Biochemist: The target is a VCBS repeat-containing protein from the Bacteroidota/Chlorobiota group.

Target sequence: MRVFIFLLILLPVNGLAQELPEWARQRLKAHENIFEVNNDFNPIFYVADFDGDDIPDIAIAVKNKLRDNMSGIIFYLGNETYFLAGGANGFGNAGGDFSWVDEWKIFDKEKTYQITFKENGDIEGDEEVLLNNPAISIRQTEGSGGLIYFNGEKFIWIHQGG

Starting minibinder: NAEEIRELIKKDPDARFLYDQFRQAVANVEAGDPEMQGGLTSEENFAEFMEQIQKLMKILEAQQQQ

A model of the two together, with the target as the first chain:
């Protein structure tokens, strides 16, 4: 029985054994006067190919220290660009402060739905949306939610309601 | 002043981030999608950028005096 294939060197991080990839740690450190990790999110990050270019990207839960510690998600893309959802910047029906979020995860399915509305503002129903990239799902348990999704040109909000 | 801010954007990653966020917000307004940025006009987005850059400059000054 092989027992010696382990080992993880635990790096202390405020008592949490979570470690960003080194490239992402450097990207976040370059913005340390703006952001700090938001440990209210669990886990504090997800890695995926969010923009569909076959280079790993990262979504990190953060607080914006320049704007009242408002909660958001910073995306650092492997092509060296970035995008902030929330964190004092409005983002569709998700708003600018993600402090309402208590569940977040990767959504990696080829189709989903979005809420549709009549001209008078009443809910009409929903419609199918086809996805070409993994998205980040954020929501309040048994409540409102939606997806942060790169549509090939920019990140958009897909509203799914409650 | 404007020249000081331009130099800061070139050399400081935090300042460049704030500038890039401002440029993205203005691009969304010009594309007809101001609701992605809380419905602010381009002028209002510039004012928020300037407020944030001034806060950053105070942080950087404080860091240099330590």
């Amino acid at each position: 029985m092989r027992v010696f294939i382990f080992l993880l060197i635990l790096l202390p991080v405020n008592g949490l054994a979570q470690e960003l990839p080194e490239w992402a740690r450097q990207r976040l450190k370059a913005h340390e006067n703006i952001f700090e990790v938001n440990n209210d999110f669990n886990p504090i990050f997800y890695v995926a190919d969010f923009d569909g270019d076959d280079i790993p990207d990262i979504a990190i839960a953060v607080k914006n220290k320049l704007r009242d510690n408002m909660s958001g998600i910073i995306f650092y893309l492997g092509n060296e660009t970035y995008f902030l959802a929330g964190g004092a910047n409005g983002f569709g029906n998700a708003g600018g402060d993600f402090s309402w979020v208590d569940e977040w995860k990767i959504f990696d399915k080829e189709k989903t739905y979005q809420i549709t509305f009549k001209e008078n503002g009443d809910i009409e129903g929903d419609e199918e949306v086809l996805l070409n990239n993994p998205a980040i799902s954020i929501r309040q348990t048994e409540g409102s939610g939606g997806l942060i999704y790169f549509n090939g040109e920019k990140f958009i909000w897909i509203h799914q309601g409650g | 002043n404007a020249e000081e801010i331009r130099e800061l954007i070139k050399k400081d990653p935090d300042a460049r981030f704030l500038y890039d966020q401002f440029r993205q917000a203005v691009a969304n307004v010009e594309a007809g999608d101001p609701e992605m940025q809380g419905g602010l006009t381009s002028e209002e987005n510039f004012a928020e950028f300037m407020e944030q850059i001034q806060k950053l400059m105070k942080i950087l000054e404080a860091q240099q005096q330590q």

Structural biologist: All structures and outcomes here are computed predictions, not measurements.

Biochemist: The first binder variant has lysine in place of Pro13, glutamate in place of Asp14, glycine in place of Gln37 and proline in place of Lys55. What happens?

Structural biologist: Pro13 touches target Ala30, while Asp14 meets target His31, Asn33 and Ile34. Loop residue Gln37 has no steady partner, and Lys55 hydrogen-bonds to target Leu66's backbone. The variant ranks far worse, with no reliable binding geometry. Proline may disrupt helix 3, but no mutation can be singled out.

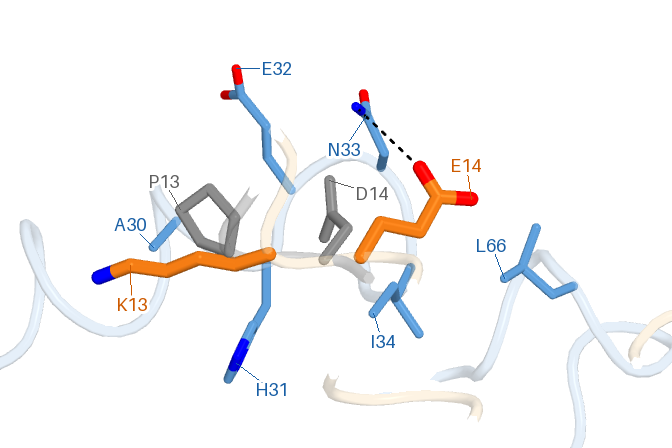
Glutamate in place of Asp14 and lysine in place of Pro13 near target Ala30, Asn33 and Ile34, with old side chains gray, new ones orange and target residues blue. Each close-up shows one of several predicted models, with close polar atoms joined by dashes; the description keeps to bonds found in a majority of the models.

Biochemist: And lysine in place of Pro13 alone?

Structural biologist: From helix 2, the proline rests on target Ala30. Predicted affinity holds about level, so the starting design stays. Lysine finds no steady partner, and other contacts shift both ways, suggesting that the Ala30 contact is dispensable.

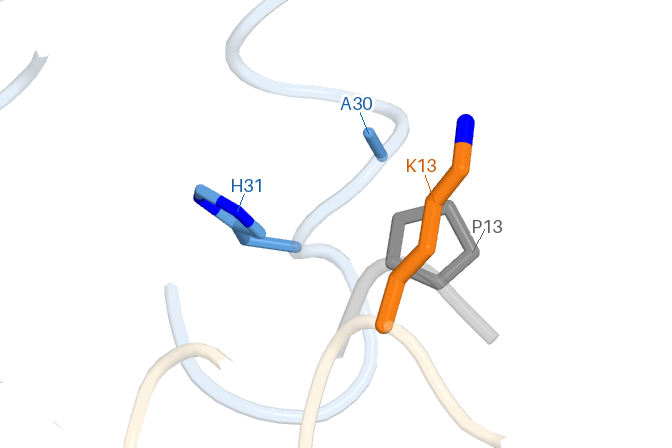
Lysine in place of Pro13, near target Ala30 and His31.

Biochemist: What about alanine in place of Asp14?

Structural biologist: This helix 2 aspartate lies against target His31 and Ile34 and hydrogen-bonds to target Asn33. The modelled interface improves greatly, making this the current lead. Alanine touches only Ile34. Stripping water from a carboxylate beside that hydrophobic residue probably costs more than the hydrogen bond repays.

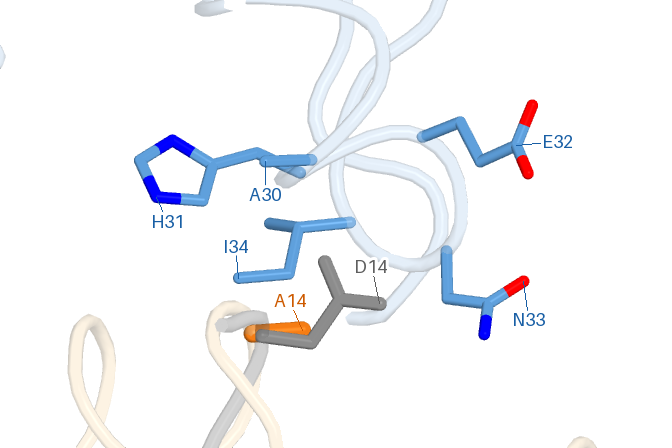
Alanine in place of Asp14, near target His31, Asn33 and Ile34.

Biochemist: Now take threonine in place of Ala14, isoleucine in place of Phe17, valine in place of Gln24 and tyrosine in place of Leu56.

Structural biologist: On helix 2, Ala14 touches target Ile34, Phe17 nestles among target His31, Ile34, Phe35, Ile74, Tyr82 and Leu84, and Gln24 grazes target Phe83. Leu56, on helix 3, meets target Asn33. Predicted affinity falls sharply, and the binder cannot be placed with confidence. Losing the ring may hurt, as may adding beta-branched residues to a helix.

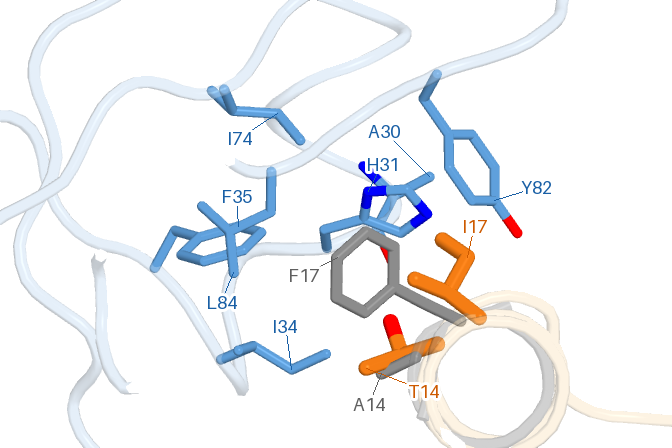
Isoleucine in place of Phe17 and threonine in place of Ala14, overlaid on the earlier pose near target Ile34, Phe35 and Tyr82.

Biochemist: How about methionine in place of Gln24, asparagine in place of both Gln37 and Glu48, and arginine in place of Lys55?

Structural biologist: Gln24 skims target Phe83, and Gln37 skims target Asn89 and Gly90. On helix 3, Glu48 forms a salt bridge with target Arg67, while Lys55 touches target Leu66 and bonds to its backbone. This variant ranks better and becomes the current lead.

Met24 settles against target Phe83, Asn37 brushes target Gly90 and Phe91, and Asn48 hydrogen-bonds to target Arg67 and the Ala88 backbone. Arg55 keeps only the packing on Leu66. Binder Asn28 gains a hydrogen bond to target Lys154, and binder Met36 adds contacts with target Gly92 and Ile156. Nonpolar methionine plausibly suits the Phe83 ring, though the credit belongs to the whole set.

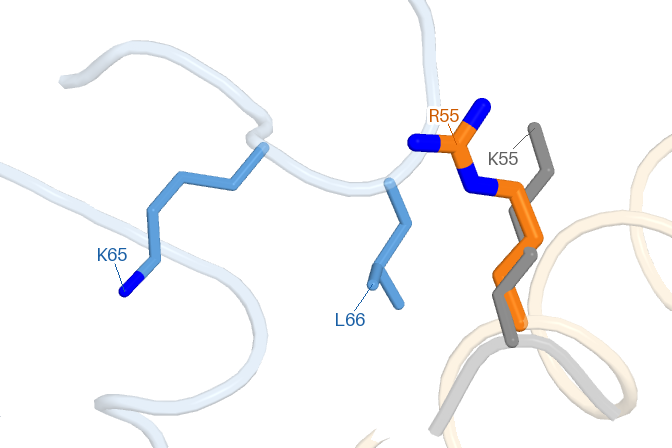
Arginine in place of Lys55, near target Lys65 and Leu66.

Biochemist: What does valine in place of Ile59 do?

Structural biologist: Ile59, on helix 3, leans on target Asn33. The ranking is essentially unchanged, and isoleucine stays. Valine still reaches Asn33, which may suffice, although binder Leu18 loses touch with target Leu66.

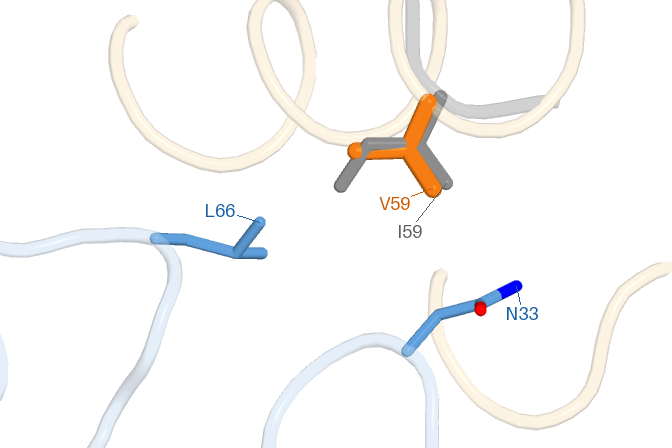
Valine in place of Ile59, near target Asn33 and Leu66.

Biochemist: Consider histidine in place of Pro13, tryptophan in place of Met36, threonine in place of Leu60 and valine in place of Gln63.

Structural biologist: Pro13 meets target Ala30. Loop residue Met36 lies against target Phe91 and Ile156 and bonds backbone to backbone with target Gly92. On helix 3, Leu60 grazes target Asn33 and Gln63 hydrogen-bonds to it. The modelled interface deteriorates severely. His13 retains Ala30, and Trp36 touches target Phe83 and Phe91 but gives up Ile156 and Gly92. Binder Ile59, Thr60 and Val63 all lose Asn33. Either region could be responsible.

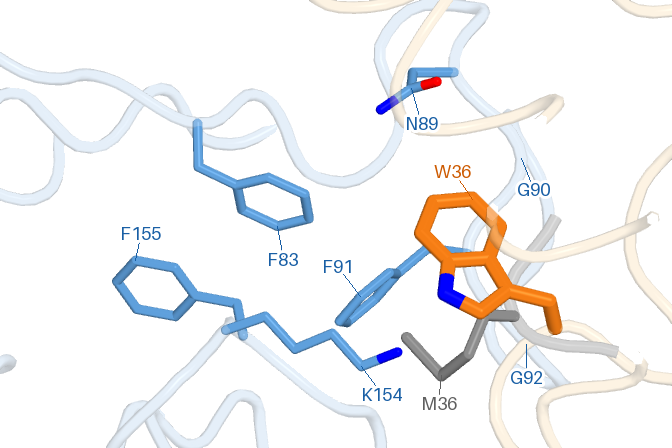
Tryptophan in place of Met36, near target Phe83, Phe91 and Gly92.

Biochemist: And glutamate in place of Gln54?

Structural biologist: This helix 3 glutamine has no lasting target contact. The mutation is predicted to impair binding. Glutamate finds no partner either, but binder Asn48 loses its hydrogen bonds to the target, while binder Glu35 gains a backbone bond to target Gly92. The effect seems indirect, and its cause is unclear.

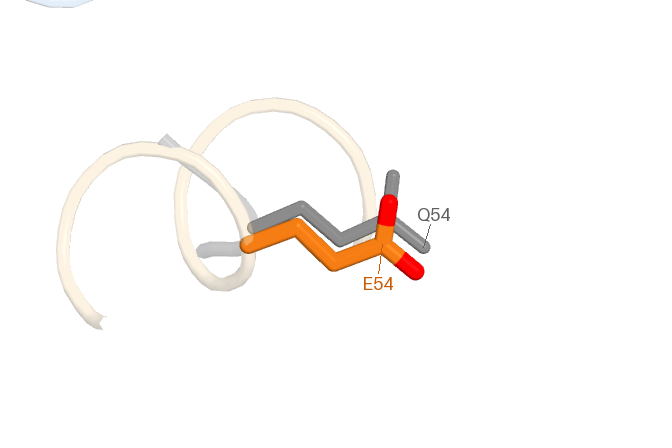
Glutamate in place of Gln54, with no target residue close enough to draw.

Biochemist: What about glutamate in place of Asp33?

Structural biologist: From the binder's loop, Asp33 forms a salt bridge with target Lys154. Predicted affinity falls. The bridge survives, but binder Asn28, Met36 and Asn48 lose hydrogen bonds to target Lys154, Gly92 and Arg67, respectively. The extra length may displace the loop.

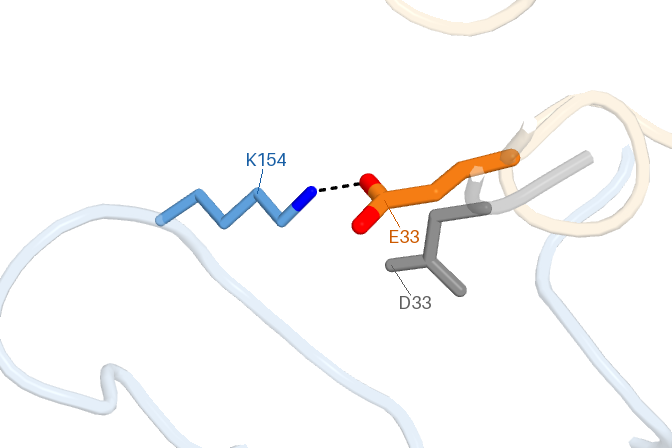
Glutamate in place of Asp33, near target Lys154.

Biochemist: How does asparagine in place of Leu60 fare?

Structural biologist: Leu60 only brushes target Asn33. The variant ranks worse. Asn60 gains a hydrogen bond to that residue, so the contacts don't explain it. Asparagine's weaker preference for helices might.

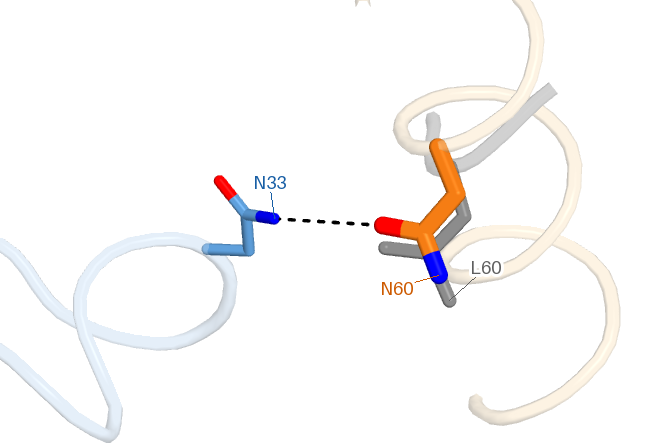
Asparagine in place of Leu60, near target Asn33.

Biochemist: And methionine in place of Phe17?

Structural biologist: The ring occupies the largely hydrophobic patch around target Ile34, Phe35 and Tyr82. Here the modelled interface deteriorates. Methionine keeps every partner but target Leu84. Among other shifts, binder Gln21 picks up packing on Leu84, and binder Asp33 loses its salt bridge. A flexible chain probably fills the patch less well than a ring.

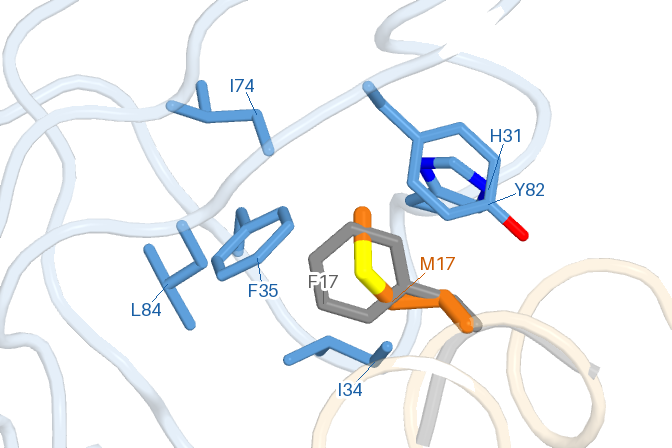
Methionine in place of Phe17, near target Ile34, Phe35, Tyr82 and Leu84.

Biochemist: Take serine in place of Ala14, tryptophan in place of Phe17, histidine in place of Asn48 and phenylalanine in place of Leu56.

Structural biologist: Ala14 and Phe17 cover that same patch, Asn48 bonds to target Arg67 and Ala88, and Leu56 touches target Asn33. Predicted affinity falls steeply, and no dependable arrangement emerges. The larger side chains may crowd the interface, though their effects can't be separated.

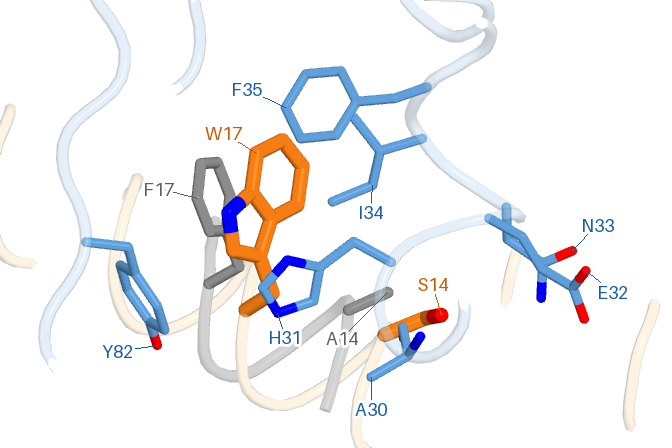
Tryptophan in place of Phe17 and serine in place of Ala14, overlaid on the earlier pose near target His31, Ile34 and Tyr82.

Biochemist: What comes of tryptophan in place of Met24?

Structural biologist: Met24 sits against target Phe83. This mutation is predicted to impair binding. Tryptophan keeps Phe83 and adds target Asn89 and Phe91, but binder Gln21 loses its hydrogen bond to Asn89, and binder Asn48 loses those to target Arg67 and Ala88. The bulk seems to buy packing at the expense of polar contacts.

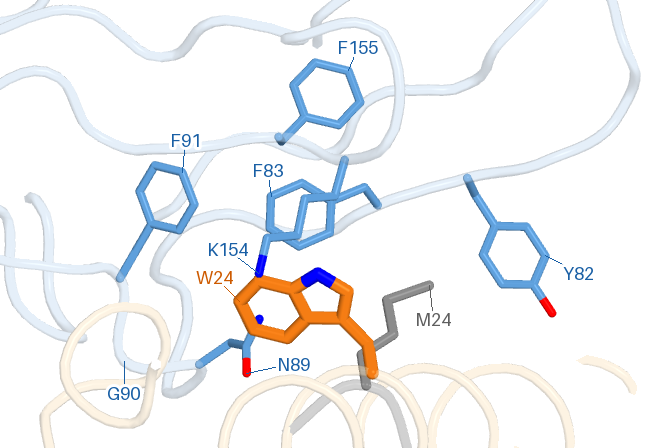
Tryptophan in place of Met24, near target Phe83, Asn89 and Phe91.

Biochemist: And glutamate in place of Asp20?

Structural biologist: Asp20, on helix 2, rests against target Tyr82 and hydrogen-bonds to it. The variant ranks worse. Glutamate keeps both interactions, and binder Glu35 gains a backbone bond to target Gly92, so the contacts offer no explanation. Perhaps the longer chain costs more to hold still.

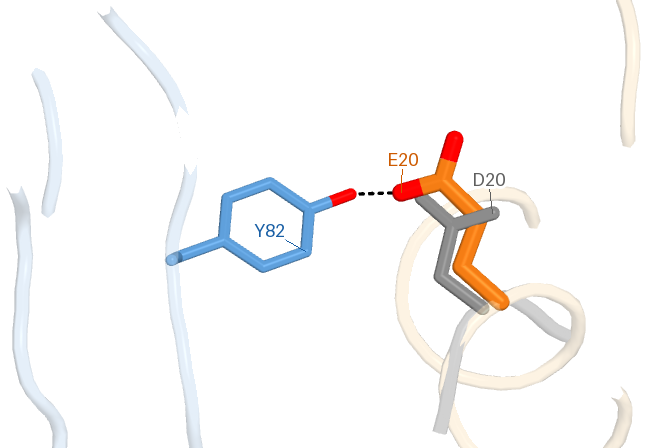
Glutamate in place of Asp20, near target Tyr82.

Biochemist: How about asparagine in place of Arg55?

Structural biologist: Arg55 lies along target Leu66. Predicted affinity barely moves, and arginine stays. Asparagine keeps the packing and bonds to Leu66's backbone, suggesting that positive charge is unnecessary here.

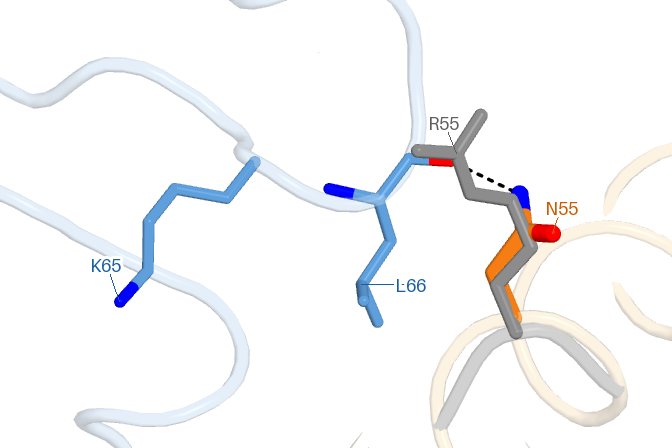
Asparagine in place of Arg55, near target Lys65 and Leu66.

Biochemist: And lysine in place of Arg16?

Structural biologist: Arg16, on helix 2, grazes target Tyr82. The variant ranks about level with the current lead, which is kept. Lysine touches Tyr82 just as lightly and preserves the charge, which probably explains the tie.

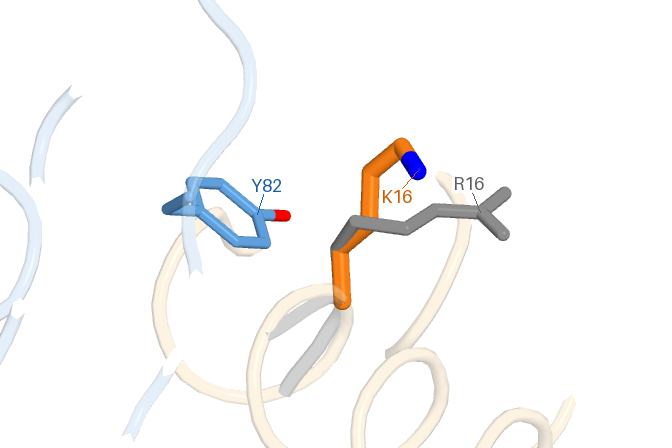
Lysine in place of Arg16, near target Tyr82.

Biochemist: Which design ranks best overall?

Structural biologist: The one carrying Ala14, Met24, Asn37, Asn48 and Arg55, which ranks far better than the start.

Its sequence: NAEEIRELIKKDPAARFLYDQFRMAVANVEAGDPEMNGGLTSEENFANFMEQIQRLMKILEAQQQQ

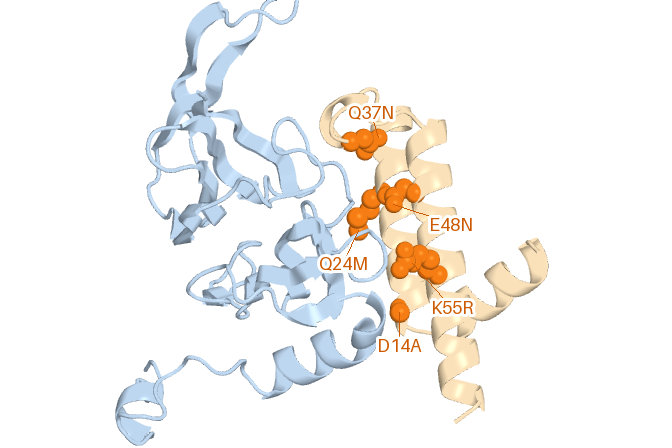
The whole final complex, with the target pale blue, the binder pale orange and side chains that differ from the start as orange spheres.

Biochemist: So what does this target want from a binder?

Structural biologist: On helix 2, the predictions favor a small, nonpolar Ala14 against target Ile34, the clearest single gain. They also favor aromatic Phe17 in the hydrophobic patch, short Asp20 at target Tyr82, and methionine over tryptophan at position 24, beside target Phe83.

In the loop, they prefer the short acid Asp33 at target Lys154, with Met36 retained against target Phe91 and Ile156. Helix 3 covers target Asn33, Leu66 and Arg67. Its polar Asn48 loses hydrogen bonds in several poorer variants, though its contribution is never isolated. Binder positions 13, 16, 55 and 59 tolerate the single mutations tried.

The predictions argue against aspartate at binder position 14, longer acids at 20 and 33, glutamate at 54 and asparagine at 60. Less certainly, they disfavor proline within helix 3 and several bulky or beta-branched replacements at once.